The target was GMP synthase from Gammaproteobacteria, possibly just one domain of the enzyme, and the binder was a 112-residue nanobody. The site was a helical surface with a hydrophobic patch bordered by polar, largely acidic residues. Nothing was measured experimentally: all structures and binding effects were computational predictions.

Target sequence: MRVGILQADSVLPQFQKEHGDYPDMFCRILGDAGLGIEFETYAVVNGEYPINPDACDGYVITGSKKSVYDDEPWIKDLSDYIRQLHGRRKKMVGICFGHQLVAHLLGGKTEAASQGWGVGIHQSRIVQKKDFMDPAVEDFGLIVSHRDQVTELPVGAQLLAASEFCPNAMFVIDDHILALQGHPEFTREYALELMQMRAELLGVNILHAGIESLQHELHSDMVSNWIVRFIAGDPA

Starting nanobody: EVQLVESGGGLVQAGGSLRLSCVASGIGSNLNVMAWYRQPPGNERDWVATIWKSSTIYADSVKGRFTVSRDNAKNTLYLQMNSLEPEDTATYYCWDVLKNIWGQGTLVTVSS

Here is the predicted structure of the unmutated complex.
């Protein structure tokens, strides 16, 4: 199985020595979840795209510091490419920015959250189960780091998981799009780096709660297995 | 096993100072993400301060009076408490956030 990583941002240089870049994080967490997964990275933020969209069995769209509604040429180009993949019914998995972009493009809405920044480990309740979500569980914890969130799902989207903070935490569209706000590729250590960098922006209350939430259980491996099973599954 | 032991509590008059210590021991012990909490008599535990990496944050009630520091070579976390008030009377606990391990606490009594 070959997975294309549509890289929409990079880890800041000062953090890359310890944590790697976002493609490295996805290769690690998804490679542990499946046998013989090959990865190809496309820096869409720099205008790099697959020559042949059928060369990969599915694509993962990474997070970004940018908002989906920012006036950036690369976001417009990525949006056009996502519409092309959708029309071809190619498997796509949107993470954070990718989650928000998929929703925004396909008839939903992404905007700055009235709740403010979400940081740390957030628990989401599963509200609808799909075959790729094995084992069957009632909830899961993922690291979050976002100011924006999906406020309206696209027509035809199916909500799979929700939290009080992020009501549209995970959803699918048809059989080929999976999107989640949380970061299965983040570690607690990387989350702490981001919180430290943004400490002044977050303020004491959000920062305190985010740091303390890191005591909670992470289900990154389980969710990564879901992603691999989703991509490997047969299209309808 | 990781253990945390607080010390330095005692009786002090209002306006006084105390320095609390929290020594971490055991295989895998470290001071990566640490917090101080306090529990006033008959009340719930209240957050005091958190330290992680090169950053420290404080509850409003202690900001400017309390200072958190650590000595990684001694595996010890400190809480310097100045300008103490009777409302600071509590049992003080250190907490290893990522390991979810609490110390047994040290009592601070501030008399008027």
């Amino acid at each position: 199985m070959r997975v294309g990583i549509l890289q929409a941002d990079s880890v800041l240089p000062q953090f890359q020595k310890e944590h790697g870049d976002y493609p490295d994080m996805f290769c690690r967490i998804l490679g542990d979840a499946g046998l013989g997964i090959e990865f190809e990275t496309y820096a869409v933020v720099n205008g790099e795209y697959p020559i042949n969209p059928d060369a990969c069995d599915g694509y993962v769209i990474t997070g970004s510091k940018k908002s989906v509604y920012d006036d950036e040429p690369w976001i417009k180009d990525l949006s056009d490419y996502i519409r092309q993949l959708h029309g071809r019914r190619k498997k796509m998995v949107g993470i954070c920015f990718g989650h928000q972009l998929v929703a925004h493009l396909l008839g939903g809405k992404t905007e700055a959250a009235s709740q403010g920044w979400g940081v740390g480990i957030h628990q989401s309740r599963i509200v609808q189960k799909k075959d790729f979500m094995d084992p069957a569980v009632e909830d899961f914890g993922l690291i979050v780091s976002h100011r924006d969130q999906v406020t309206e799902l696209p027509v035809g989207a199916q909500l799979l998981a929700a939290s009080e903070f992020c009501p549209n935490a995970m959803f699918v569209i048809d059989d080929h799009i999976l999107a989640l706000q949380g970061h299965p590729e983040f570690t607690r250590e990387y989350a702490l780096e981001l919180m430290q960098m943004r400490a002044e922006l977050l303020g004491v209350n959000i920062l305190h709660a985010g740091i303390e939430s890191l005591q909670h259980e992470l289900h990154s491996d389980m969710v990564s297995n879901w992603i691999v099973r989703f991509i490997a599954g047969d299209p309808a | 096993e990781v253990q945390l032991v607080e010390s330095g509590g005692g009786l002090v008059q209002a306006g006084g100072s105390l320095r609390l210590s929290c020594v971490a021991s055991g295989i895998g012990s470290n001071l990566n993400v640490m917090a101080w909490y306090r529990q006033p008599p008959g009340n719930e535990r209240d957050w005091v301060a958190t330290i992680w990496k090169s950053s420290t944050i404080y509850a409003d009630s202690v900001k400017g009076r309390f200072t958190v520091s650590r000595d990684n070579a001694k595996n010890t976390l400190y809480l310097q408490m100045n300008s103490l008030e009777p409302e600071d009377t509590a049992t003080y606990y250190c907490w290893d956030v990522l390991k979810n391990i609490w110390g047994q606490g040290t009592l601070v009594t501030v008399s008027s």

Numbering runs sequentially along each chain, without an antibody scheme. Each mutant was compared with the template, meaning the best design up to that point.

The first mutant was I57V in the binder's CDR2, where isoleucine lay against target V204, L207 and H208. Predicted binding was sharply reduced, and no reliable pose emerged. Valine is only one carbon smaller, which suggested that this patch needed the full reach of isoleucine.

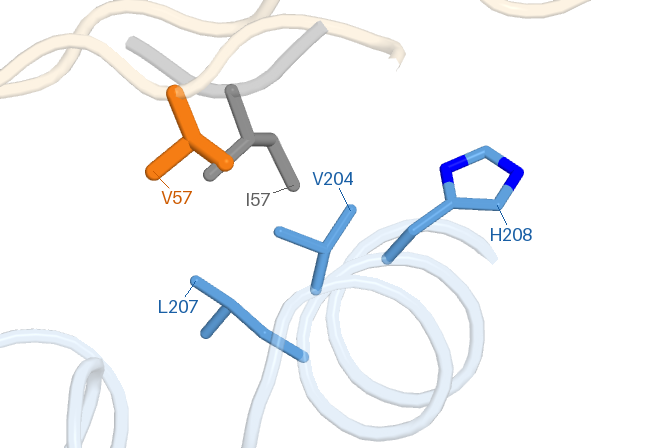
I57V beside target V204, L207 and H208, with the old side chain gray, the new one orange and target residues blue. Throughout, dashed lines are the polar contacts of just the one model drawn; some don't hold up in repeat predictions, and the text doesn't count them.

Y58W replaced the neighboring CDR2 tyrosine, which grazed target V204. The calculation favored it, and it became the template. Tryptophan also only grazed V204, but binder framework residue Y37 gained a hydrogen bond to target H208, so the benefit may have been indirect.

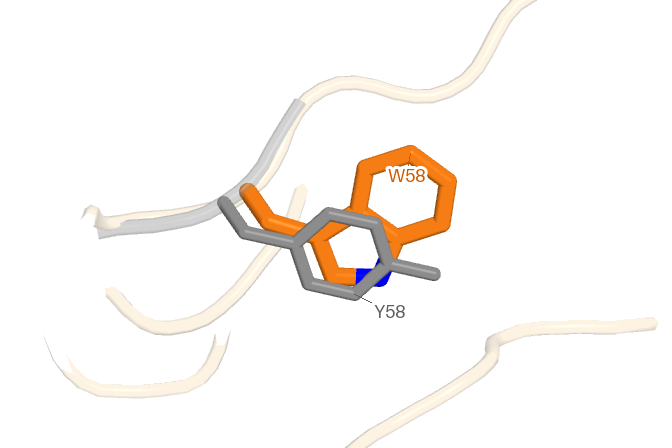
Y58W, with no target residue close enough to be drawn.

K53H and S55K changed CDR2 residues that made a salt bridge to target E193 and a hydrogen bond to target Q196, respectively. This mutant ranked far lower. H53 merely brushed Q196, and K55 touched it without the bond. Binder W52 gained a hydrogen bond to Q196 but lost target L192, and the Y37 bond to H208 disappeared. The bulkier lysine at 55 may have disturbed the loop.

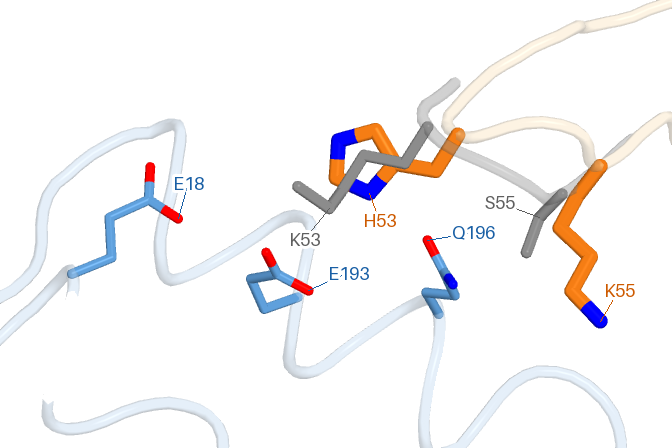
K53H and S55K with target E18, E193 and Q196.

The next mutant combined I57L with V97I and L98P in CDR3. In the template, I57 contacted target L207 and H208, V97 skimmed I211, E212 and Q215, and L98 rested on L214. Predicted binding was reduced. I97 reached target L192, I211 and L214, and P98 met E189 and L192, but L57 kept only L207. Binder Y37 lost its hydrogen bonds and W47 left target V204, so the CDR3 gains apparently came at the framework's expense.

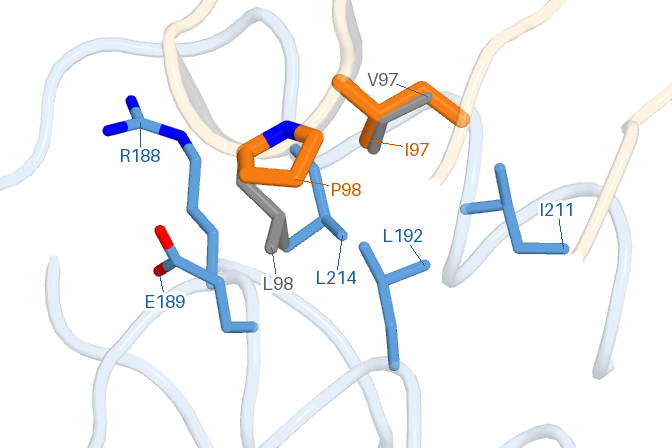
V97I and L98P with target R188, E189, L192, I211 and L214, the old binder overlaid on the new pose.

S55E and I57P replaced the serine bonded to target Q196 and the isoleucine on L207 and H208. The pair was strongly disfavored by the calculation, with no dependable pose. Proline could have distorted the backbone, or glutamate could have been repelled by the acidic surface.

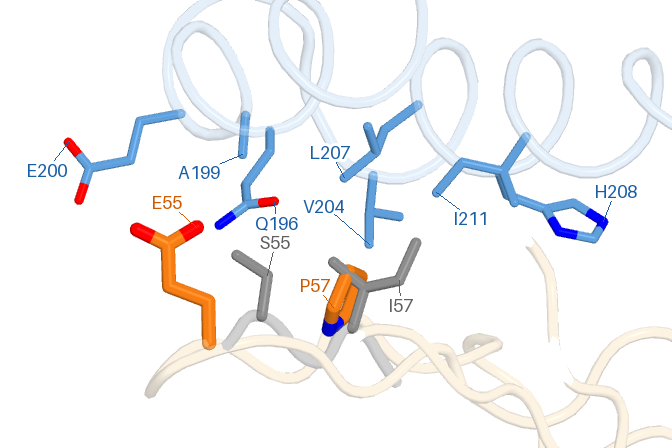
S55E and I57P with target Q196, A199, E200, V204, L207, H208 and I211.

K53S and L98Q altered the binder's partners for target E193 and L214. The mutant ranked lower. The pose shifted, S53 made no lasting contact, and binder Q98 and V97 settled on target L192 while W52 left it. Losing a positive charge or a hydrophobic side chain could each have contributed.

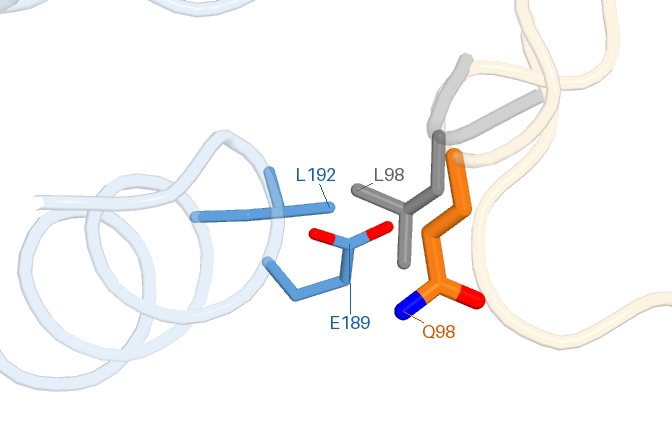
L98Q with target E189 and L192, the old binder overlaid on the new pose.

V33Y changed a CDR1 valine that sat against target L192. Predicted binding fell steeply, and the complex could not be modelled with confidence. The aromatic ring was probably too large for the space.

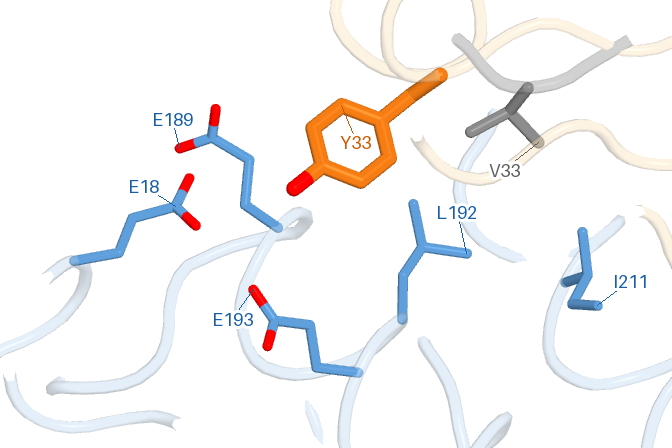
V33Y with target E18, E189, L192, E193 and I211.

W52Y, I57V and L98E came together. Binder W52 had hydrogen-bonded to the backbone of target L192 and contacted L192, Q196, L207 and I211, while I57 touched L207 and H208, and L98 touched L214. The mutant ranked far lower and had no credible pose. I57V had done the same alone, so little could be inferred about the other two substitutions.

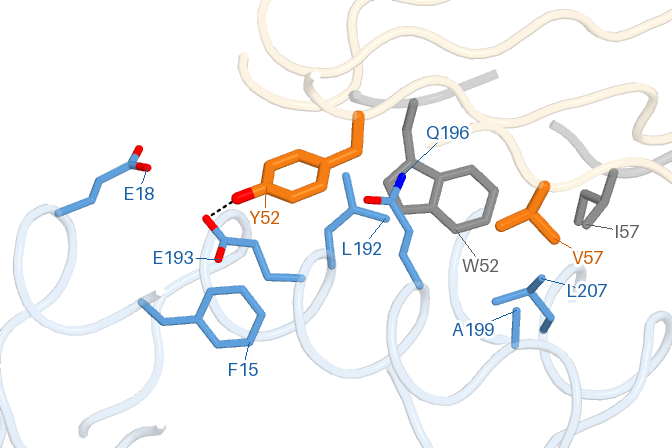
W52Y and I57V with target F15, E18, L192, E193, Q196, A199 and L207.

S54T and I57F changed a CDR2 serine hydrogen-bonded to target Q196 and, again, the isoleucine on L207 and H208. The calculation strongly disfavored them and left the pose uncertain. Phenylalanine may have fitted the patch poorly, although the threonine could also have been responsible.

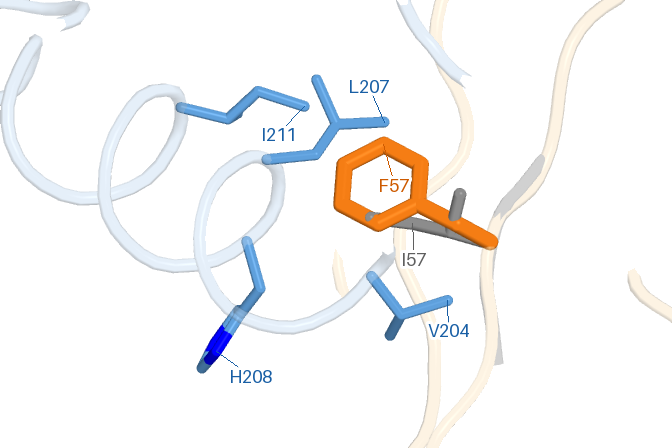
I57F overlaid on the earlier pose, with target V204, L207, H208 and I211.

K53R and S55G revisited the binder residues paired with target E193 and Q196. Predicted binding was improved, and both were carried into the template. Neither new residue held a steady contact. Binder W52 traded target L192 for A199, V97 gained L214, and L98 gained E189, while the Y37 bond to H208 was lost. Glycine may have let the loop settle differently, but the substitutions were not tested separately.

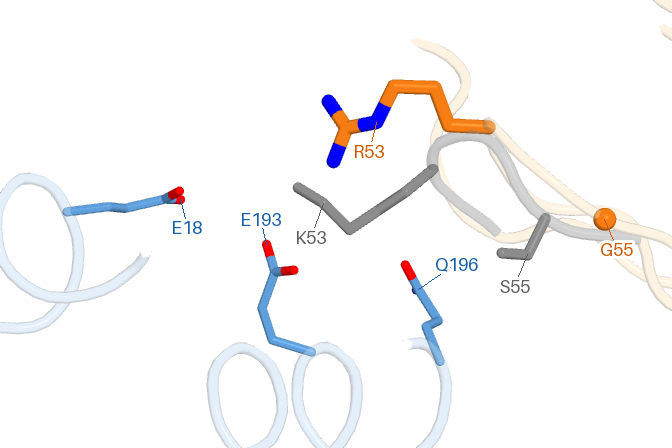
K53R and S55G with target E18, E193 and Q196.

R53D and N100D replaced that arginine, which had no stable partner, and a CDR3 asparagine lying against target Q215. The result ranked lower. D53 also lacked a partner, and D100 only grazed Q215. Binder W52 moved from target A199 and L207 to L192 and I211, and V33 lost L192. Extra negative charge plausibly suited this glutamate-rich site poorly.

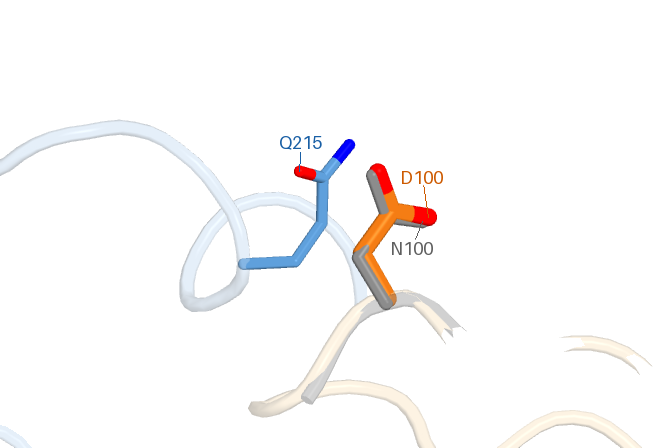
N100D with target Q215, the old binder overlaid on the new pose.

I57V was then paired with L98Y, with I57 now on target V204, L207 and H208, and L98 on R188, E189 and L192. Predicted binding was greatly reduced, without a trustworthy pose. The valine could have accounted for this, leaving the tyrosine's effect unresolved.

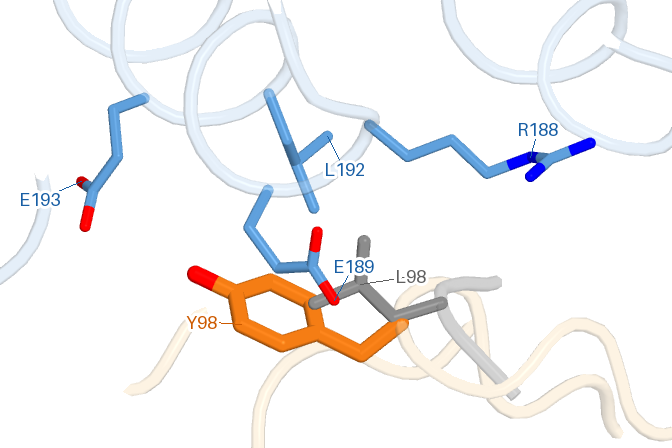
L98Y with target R188, E189, L192 and E193.

W52L and I57E changed the tryptophan spanning target Q196, A199 and L207 and the isoleucine on V204, L207 and H208. They were heavily disfavored by the calculation. L52 retained only Q196, and E57 only L207. Binder R53 gained a salt bridge to target E193 and a backbone hydrogen bond to Q196, which apparently could not offset the lost hydrophobic packing.

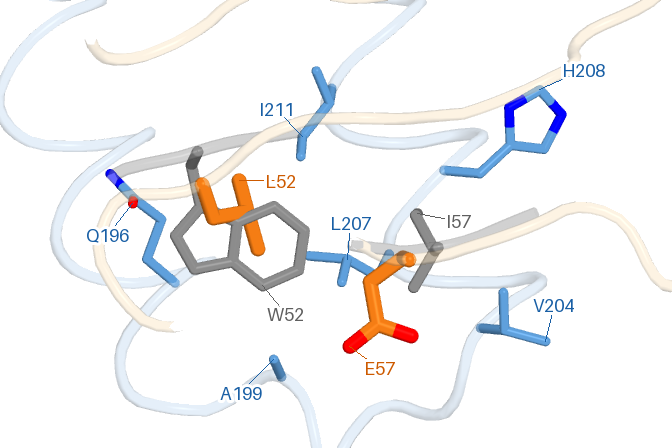
W52L and I57E with target Q196, A199, V204, L207, H208 and I211.

W52Y alone replaced the same tryptophan on target Q196, A199 and L207. It ranked lower. Tyrosine kept those partners, and binder R53 again bonded to E193 and Q196, so the contacts did not explain the drop. Perhaps the larger indole covered the surface better.

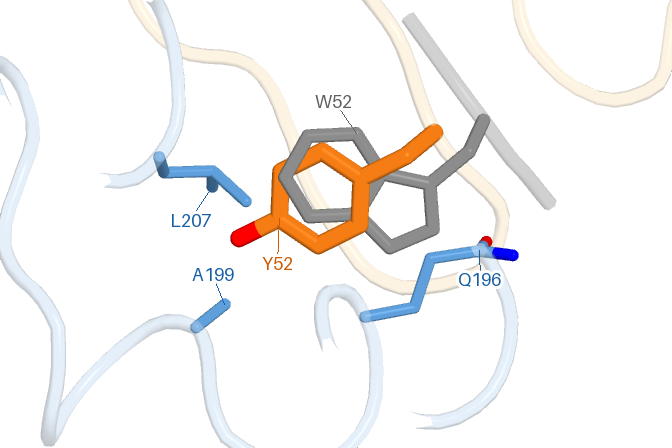
W52Y with target Q196, A199 and L207.

L31K and V33A in CDR1 were combined with R53K. Of the old residues, only V33 had a steady target contact, with L192. The calculation favored this mutant, making it the template. K31 formed a salt bridge to target E18 and touched E193, A33 stayed on L192, and K53 had no stable partner. The new charge pair was a plausible cause, though no substitution was isolated.

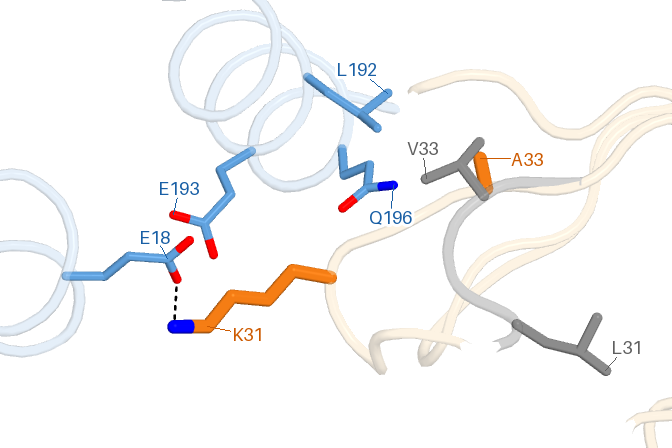
L31K and V33A with target E18, L192, E193 and Q196, the old binder overlaid on the new pose.

That mutant was the best overall. It ranked far higher than the start and had a confidently predicted interface. It carried L31K, V33A, S55G and Y58W, with position 53 back at lysine.

Final nanobody: EVQLVESGGGLVQAGGSLRLSCVASGIGSNKNAMAWYRQPPGNERDWVATIWKSGTIWADSVKGRFTVSRDNAKNTLYLQMNSLEPEDTATYYCWDVLKNIWGQGTLVTVSS

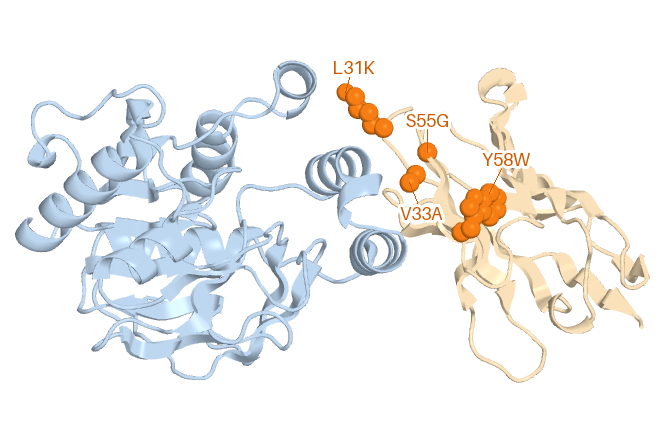
The final complex, with the target pale blue, the binder pale orange and side chains differing from the start as orange spheres.

The predictions favored close hydrophobic packing from CDR2: isoleucine at binder position 57 against target V204, L207 and H208, and tryptophan at 52 across Q196, A199 and L207. Every mutant that changed either ranked lower. Tryptophan at 58 helped despite minimal contact. Binder Y37 hydrogen-bonded to target E212, W47 covered V204 and H208, and T50 met I211, though none of these was varied. In CDR3, W95, V97 and L98 supplied nonpolar packing from target R188 to Q215, with N100 beside Q215.

Around that core, the favored combinations had a small residue at binder position 33 against target L192, glycine at 55, lysine at 31 for target E18, and lysine or arginine at 53, even without a salt bridge. The calculations argued against bulk at 33 and, less directly, against adding acidic residues or giving up hydrophobic packing for polar contacts at the edge.